The target is Stage VI sporulation protein F from Candidatus Epulonipiscium sp., possibly a single domain of it.

Target sequence: MSSSIDSLLQREEFQRMDRAKIDFIKKVATGMEGISDQEKLQYIMRMGTEMKQSGLKFTRQELALIIEALKSTLSPQQRKTFDMLVQMMEGMNR

Starting minibinder: SNILYLLLFLLFELYFDPKKIKKGVKAFKKKFKGPGWDELVEELEEAEEVAAEAEGLDEETFKKAKVAFFEALMKIMDKLEEEEQ

Co-folded model of the target and the binder:
């Protein structure tokens, strides 16, 4: 069950977002439950292809909202790991 | 950890820009050295370089390089979590 994701995505800041986008994020989250880490990689690649084929395009603002909501559920250690990867991908490093 | 994978999926879709990533990978390589890091960082760097070269020229190679980059990121994430313990 992905009810915690449902609760996060029902918050006021997501009310203006296209319902199809919200439903897709829930679908991706639900599909990762109960599969191995190796299977998650394959699943994620398929979902990226599915997103593009369906014509769903998230703006940077939409993705930032979803990312911040999801980050709030992480442990401090996991949040630190994710922030390091973001810094690498943005091309910024101290 | 399912949340971390979802976040990586979103990060991949938002921030995959070979020009920006090239700088980040070089800085990451300088910071993370030694046993177990060298191979992972090399995988990441090679995938980024292939993606940067293929972008706009060879779409199939570009897509494959993006997948390879994501695979290397997953390994790096796992290693970072192990060392945070």

All structures here are computed models of binder and target, and the binding outcomes are predictions drawn from them, not measurements.

## Step 1: L6F, E13F, I21N

Adding L6F, E13F and I21N to the binder should make binding weaker. In binder helix 1, F6 gains target I5 and I25 but loses M32, while F13 trades target M51 for M45 and G48. In helix 2, N21 hardly reaches target M89, where isoleucine packed. The new aromatic contacts may not repay the lost hydrophobic ones. The starting design stays.

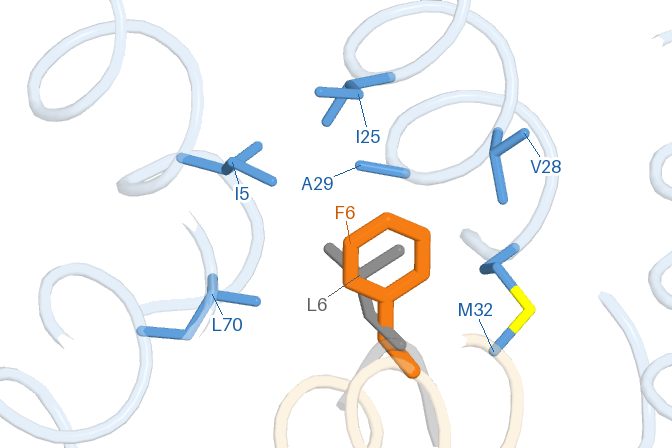
L6F near target I5, I25, V28, M32 and L70, with the old side chain gray, the new one orange and target residues blue. Here and below, any dashes link polar atoms that lie close in one sampled model; the text follows the consensus of the predictions, so the two can differ.

## Step 2: F9Q, F28S

Computationally, the binder carrying F9Q and F28S compares unfavorably with the starting design. Binder F9 sits among target F24, V28, I44, M47 and G48, and glutamine keeps only I44. In helix 2, S28 still meets target M88, but binder V25 no longer does. Polar side chains probably leave these hydrophobic surfaces poorly covered.

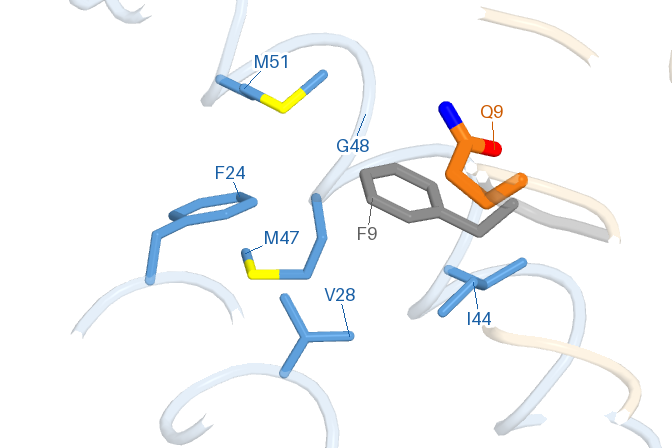
F9Q among target F24, V28, I44, M47 and G48.

## Step 3: L8M, E13Q, E81D

For the binder carrying L8M, E13Q and E81D, predicted association is on par with the starting design. Binder M8 packs against target L85, which leucine only grazed. Q13 keeps glutamate's contact with target M51, and D81 in helix 4 remains peripheral. These conservative mutations change little and are not kept.

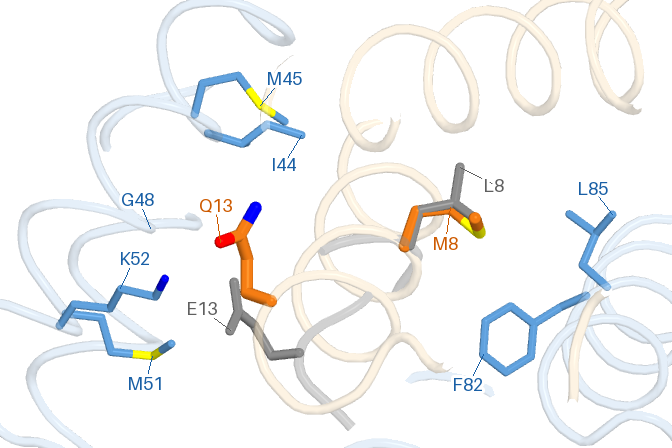
E13Q and L8M with target M51, F82 and L85.

## Step 4: I21V, M77H, E81L

The sequence containing I21V, M77H and E81L is predicted to bind about as tightly as the starting design. Binder V21 retains target M89, H77 keeps target L85 and adds T81, and L81 settles against target Q77 and Q78. Binder Y15 loses target E90. The extra packing brings no net gain, and the starting design stays.

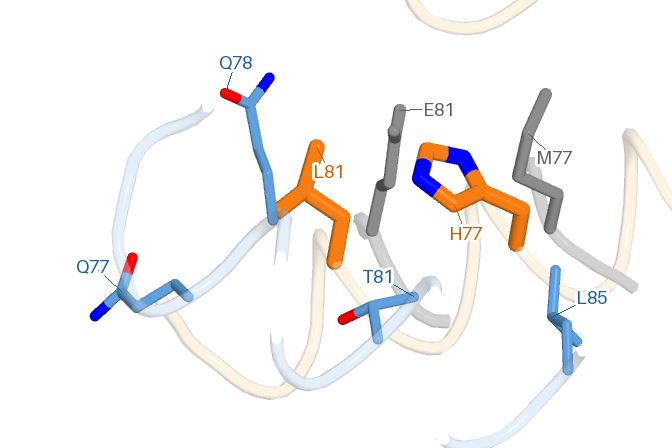
E81L and M77H beside target Q77, Q78, T81 and L85.

## Step 5: L14W, F28I, L80V

Modeled together, L14W, F28I and L80V appear to impair binding. Binder W14 adds target T59 to leucine's partners, R60 and L63, and I28 keeps target M88. In helix 4, V80 loses target M84 and scarcely reaches T81. Binder L11 and V25 also lose target M89 and M88, respectively. Valine may be too short, or tryptophan too bulky.

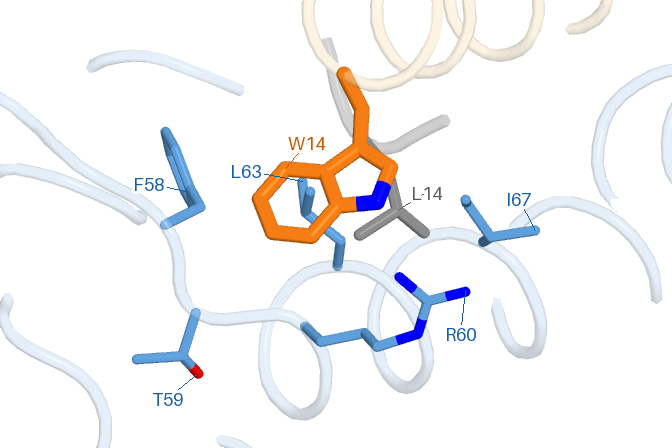
L14W beside target T59, R60 and L63.

## Step 6: E13Y, E81Y

With E13Y and E81Y, the binder is expected to bind less avidly. Binder Y13 keeps target M51, adds packing with G48 and K52, and hydrogen-bonds to the G48 backbone. Y81 rests on target Q77 and Q78. These richer contacts do not explain the decline, and neither tyrosine is kept.

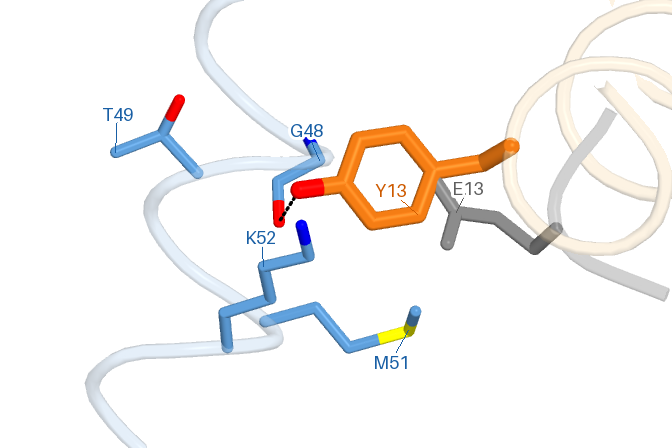
E13Y beside target G48, M51 and K52.

## Step 7: L4I, E13R, Y15W

Adding L4I, E13R and Y15W should weaken binding. All lie in binder helix 1. I4 keeps target L74 but loses Q78, and W15 exchanges target E90 for M89. R13 still meets target M51, but brings positive charge near target K52, which may be unfavorable. The starting design remains the best so far.

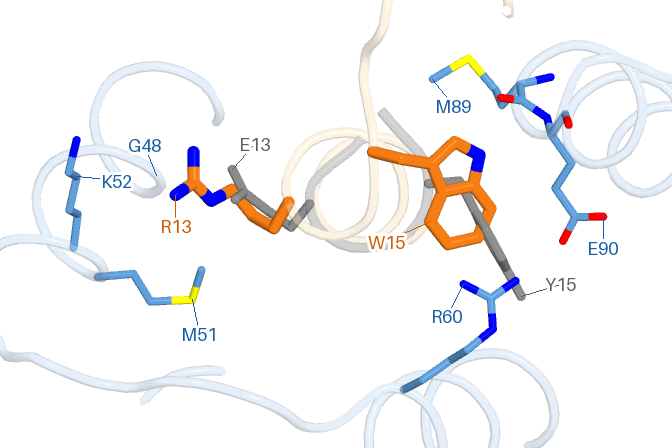
E13R and Y15W with target M51, K52, M89 and E90.

## Step 8: L6N, F9Y, F70M

Computationally, the binder carrying L6N, F9Y and F70M binds less favorably than the starting design. Binder N6 loses target V28 and L70, Y9 retains only a glancing contact with target I44, and M70 in helix 4 keeps target L41 but not I44. The binder shifts on the target, plausibly because several hydrophobic anchors loosen at once.

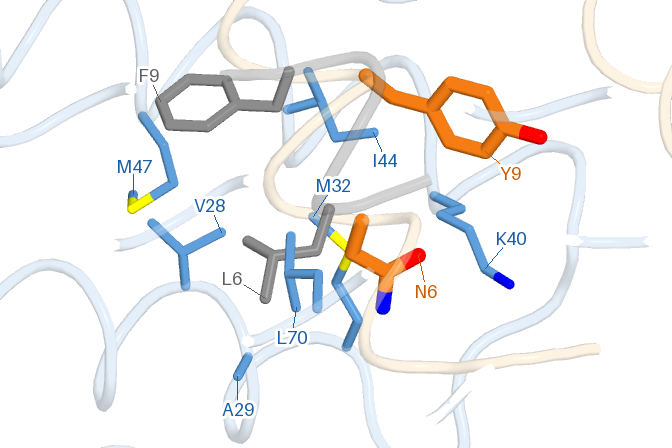
L6N and F9Y near target V28, M32, I44, M47 and L70.

## Step 9: L14A, L80M

For the binder carrying L14A and L80M, predicted association is favored over the starting design. Binder A14 keeps target L63 while giving up packing against R60. M80 retains target T81 and M84 and extends to L85, and binder F16 gains target M89. Less bulk at 14 may ease the fit, and flexible methionine may follow the target helix better, though their effects cannot be separated. This becomes the best design so far.

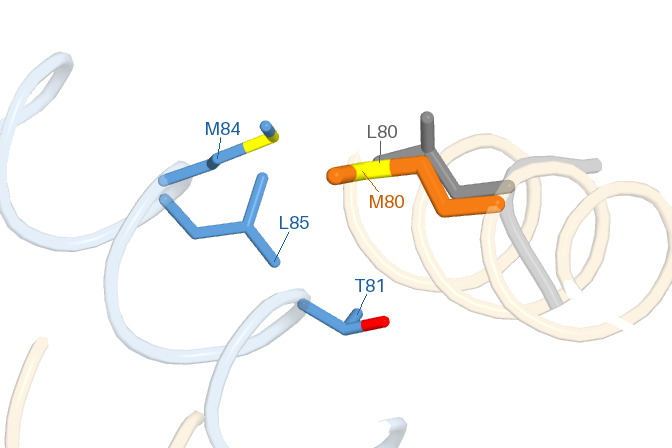
L80M against target T81, M84 and L85.

## Step 10: Y5Q, F28Y, E81A

The sequence containing Y5Q, F28Y and E81A is predicted to bind much more loosely than the best design so far. Binder Q5 keeps target M32 but loses K40. A81 lacks the hydrogen bonds that glutamate makes to target Q77 and T81 in the step 9 design. Y28 gains hydrogen bonds to the backbone of target M84 and L85, but these evidently do not compensate.

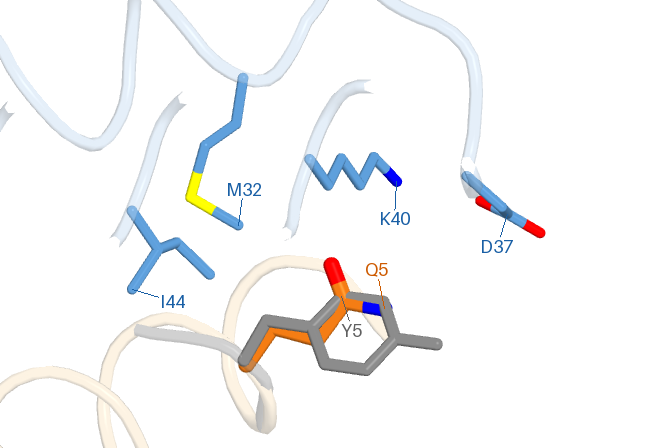
Y5Q near target M32, D37, K40 and I44.

## Step 11: L4R, E71A, E84N

In the model, L4R, E71A and E84N together appear to enhance binding. Binder R4 leaves target L74 but keeps Q78, a polar neighbor suited to arginine. In helix 4, A71 still meets target L41 and N84 still meets target Q77. Binder N2 gains a hydrogen bond to the target M32 backbone, and L10 gains target I66. Removing charge beside hydrophobic target L41 may also help. All three mutations are carried forward.

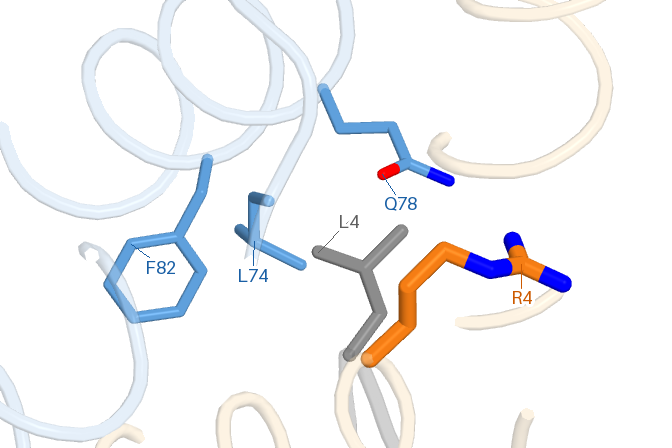
L4R near target L74, Q78 and F82.

## Step 12: A14M, F70V, N84Y

With A14M, F70V and N84Y, the binder is expected to bind far less avidly than the step 11 design. Binder M14 and Y84 add bulk without new partners, staying on target L63 and Q77, respectively. V70 keeps target L41 and M45 but loses I44, and binder N2 loses its hydrogen bond to target M32. Crowding at 14 and a gap at 70 are plausible causes.

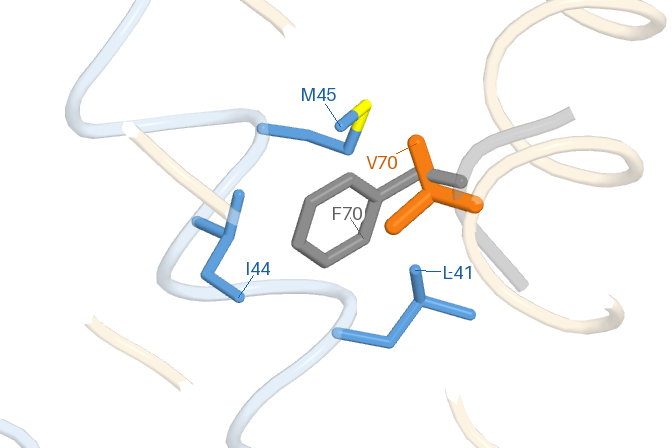
F70V facing target L41, I44 and M45.

## Step 13: F9Y, Y15E

Adding F9Y and Y15E should make binding much weaker. Binder Y9 loses target F24, V28 and M47, lying instead against I44, M45 and G48. E15 forms a salt bridge with target R60, yet also sits against acidic target E90. As with the earlier mutations at 9, a polar group seems poorly suited to phenylalanine's pocket. The step 11 design stays.

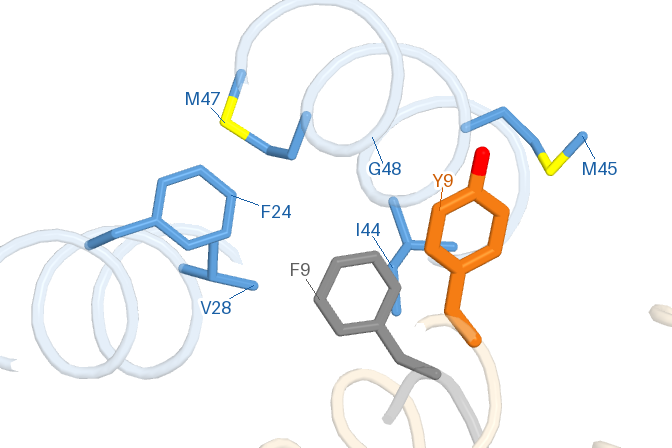
F9Y among target F24, V28, I44, M45, M47 and G48.

## Step 14: L11A, E13Q, D78N

Computationally, the binder carrying L11A, E13Q and D78N compares favorably with the best design so far. Binder A11 keeps target F82 but gives up L85, V86 and M89, while binder Y15 gains V86 and L73 gains M89. Q13 stays on target M51. In helix 4, N78 brushes target D37, where aspartate had no steady contact. Alanine may let its neighbors settle, and asparagine may ease repulsion from D37. E13Q was part of a neutral set in step 3, so its contribution is uncertain. All three are kept.

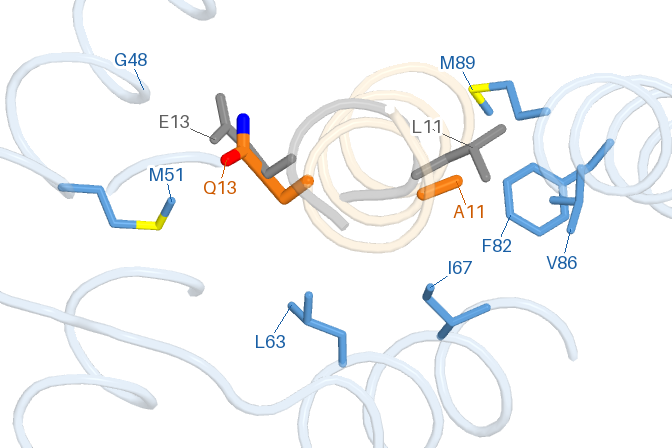
L11A and E13Q with target M51, F82, V86 and M89.

## Step 15: K63E, V67A

For the binder carrying K63E and V67A, predicted association matches the step 14 design. In binder helix 4, E63 forms a salt bridge with target K52, where lysine had no lasting partner, while A67 largely loses valine's packing against target M45. Gain and loss may cancel, and neither mutation is kept.

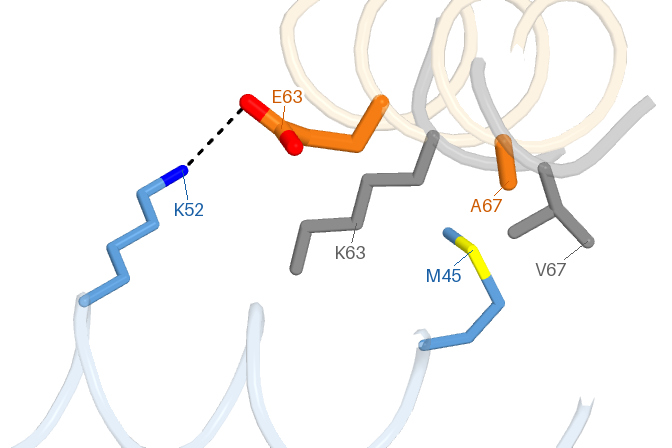
V67A and K63E beside target M45 and K52.

## Step 16: R4L, L10Q, F12H

The sequence containing R4L, L10Q and F12H is predicted to bind much more loosely than the best design so far. Binder L4 trades target Q78 for F82, and H12 meets target M45, whereas phenylalanine only skimmed M89. Q10 leaves target I66 and I67 for L63, and binder N2 loses its hydrogen bond to target M32. Placing a polar amide in this aliphatic patch is a likely cost.

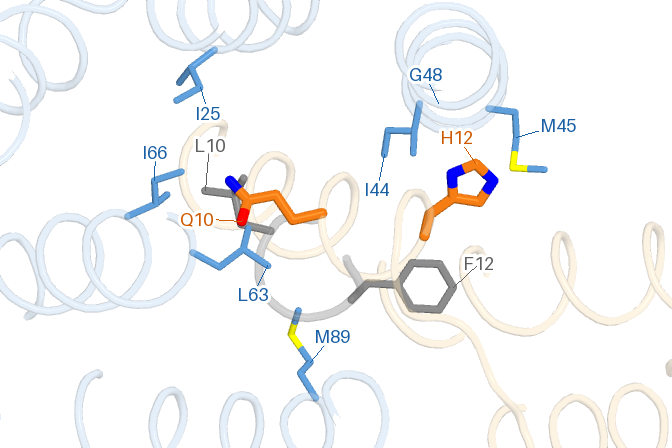
L10Q and F12H with target M45, L63, I66 and M89.

## Step 17: L8P, L10Q, K66E

Modeled together, L8P, L10Q and K66E appear to impair binding severely. The variant has no reliable placement on the target, so its contacts are unknown. Previously, binder L8 grazed target F82 and L85, L10 packed against target I66 and I67, and K66 lay near like-charged target K52. Proline probably disrupts helix 1, and glutamine again replaces a hydrophobic anchor.

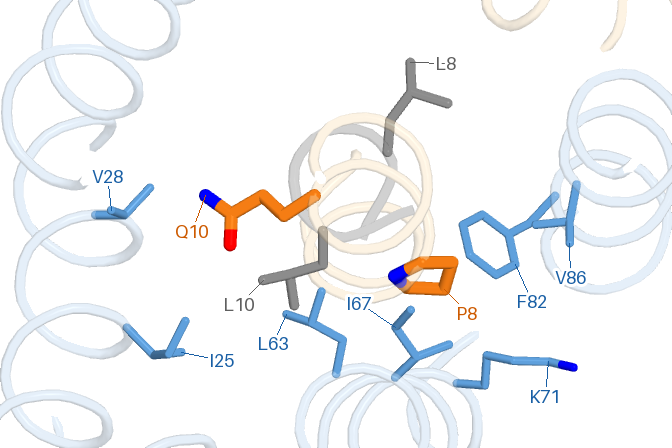
L10Q and L8P, overlaid on the earlier design's pose, near target L63, I67, F82 and V86.

## Step 18: F32H, F70Y

With F32H and F70Y, the binder is expected to bind less avidly than the step 14 design. H32, in a binder loop, nearly loses phenylalanine's contact with target M84. Y70 keeps target L41, I44 and M45, but brings a hydroxyl to this nonpolar patch. Binder N2 also loses its hydrogen bond to target M32. The added polarity may be costly at either site.

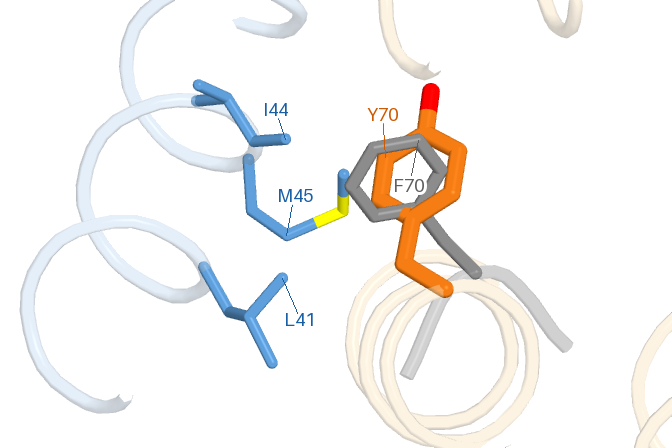
F70Y against target L41, I44 and M45.

## Step 19: A14W, Y15W, K66D

Adding A14W, Y15W and K66D should weaken binding greatly. Binder W14 gains target M51 but loses the backbone hydrogen bond that A14 makes to target R60. W15 gains target I67 while losing R60 and M89. D66 removes the like-charge pairing with target K52, but adjacent tryptophans probably crowd this end of helix 1.

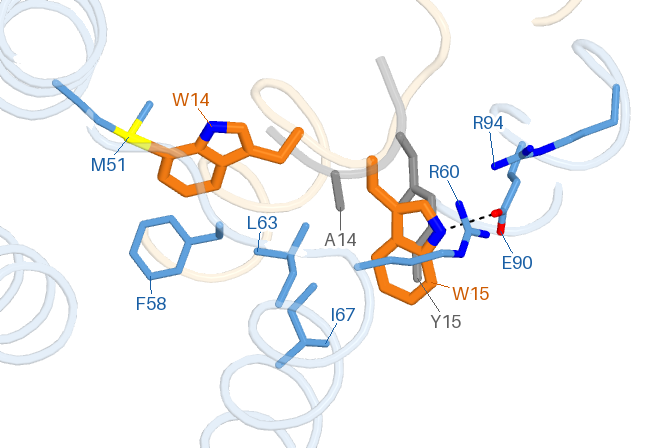
Y15W and A14W near target M51, R60, L63, I67 and E90.

## The resulting design

The best design overall comes from step 14 and carries L4R, L11A, E13Q, L14A, E71A, D78N, L80M and E84N. It is predicted to bind far better than the starting design, with a confidently modeled interface.

Final binder: SNIRYLLLFLAFQAYFDPKKIKKGVKAFKKKFKGPGWDELVEELEEAEEVAAEAEGLDEETFKKAKVAFFAALMKIMNKMEEENQ

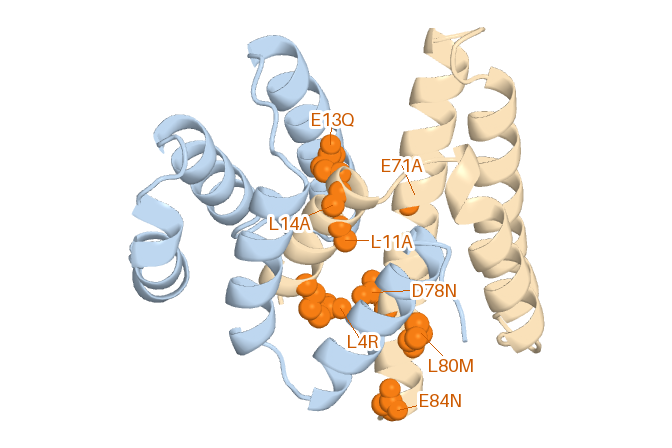
The final complex, with the target pale blue, the binder pale orange and side chains that differ from the start as orange spheres.

## What the target wants

The predictions favor a hydrophobic face on binder helix 1, supported by helices 2 and 4. Because mutations always came in groups, single-position preferences are inferences.

In helix 1, the models favor F9 in the pocket of target F24, V28, I44 and G48, with leucines at 6, 7 and 10 covering target I25, V28, I66, I67 and L70. Binder Y5 suits target M32, D37 and K40, and Y15 spans target R60, V86, M89 and E90. Alanine fits at 11 and 14, arginine at 4 and glutamine at 13.

Elsewhere, they favor binder F70 against target L41, I44 and M45, and F28, F32 and M80 over target M84, L85 and M88. Neutral residues at binder 71, 78 and 84 accompany predicted gains.

The predictions disfavor polar groups at binder 9 and 10, bulk at 14, aromatics or arginine at 13, replacement of the aromatics at 5, 15, 28 and 70, and proline within helix 1. New salt bridges or hydrogen bonds appear to be poor compensation for lost hydrophobic fit.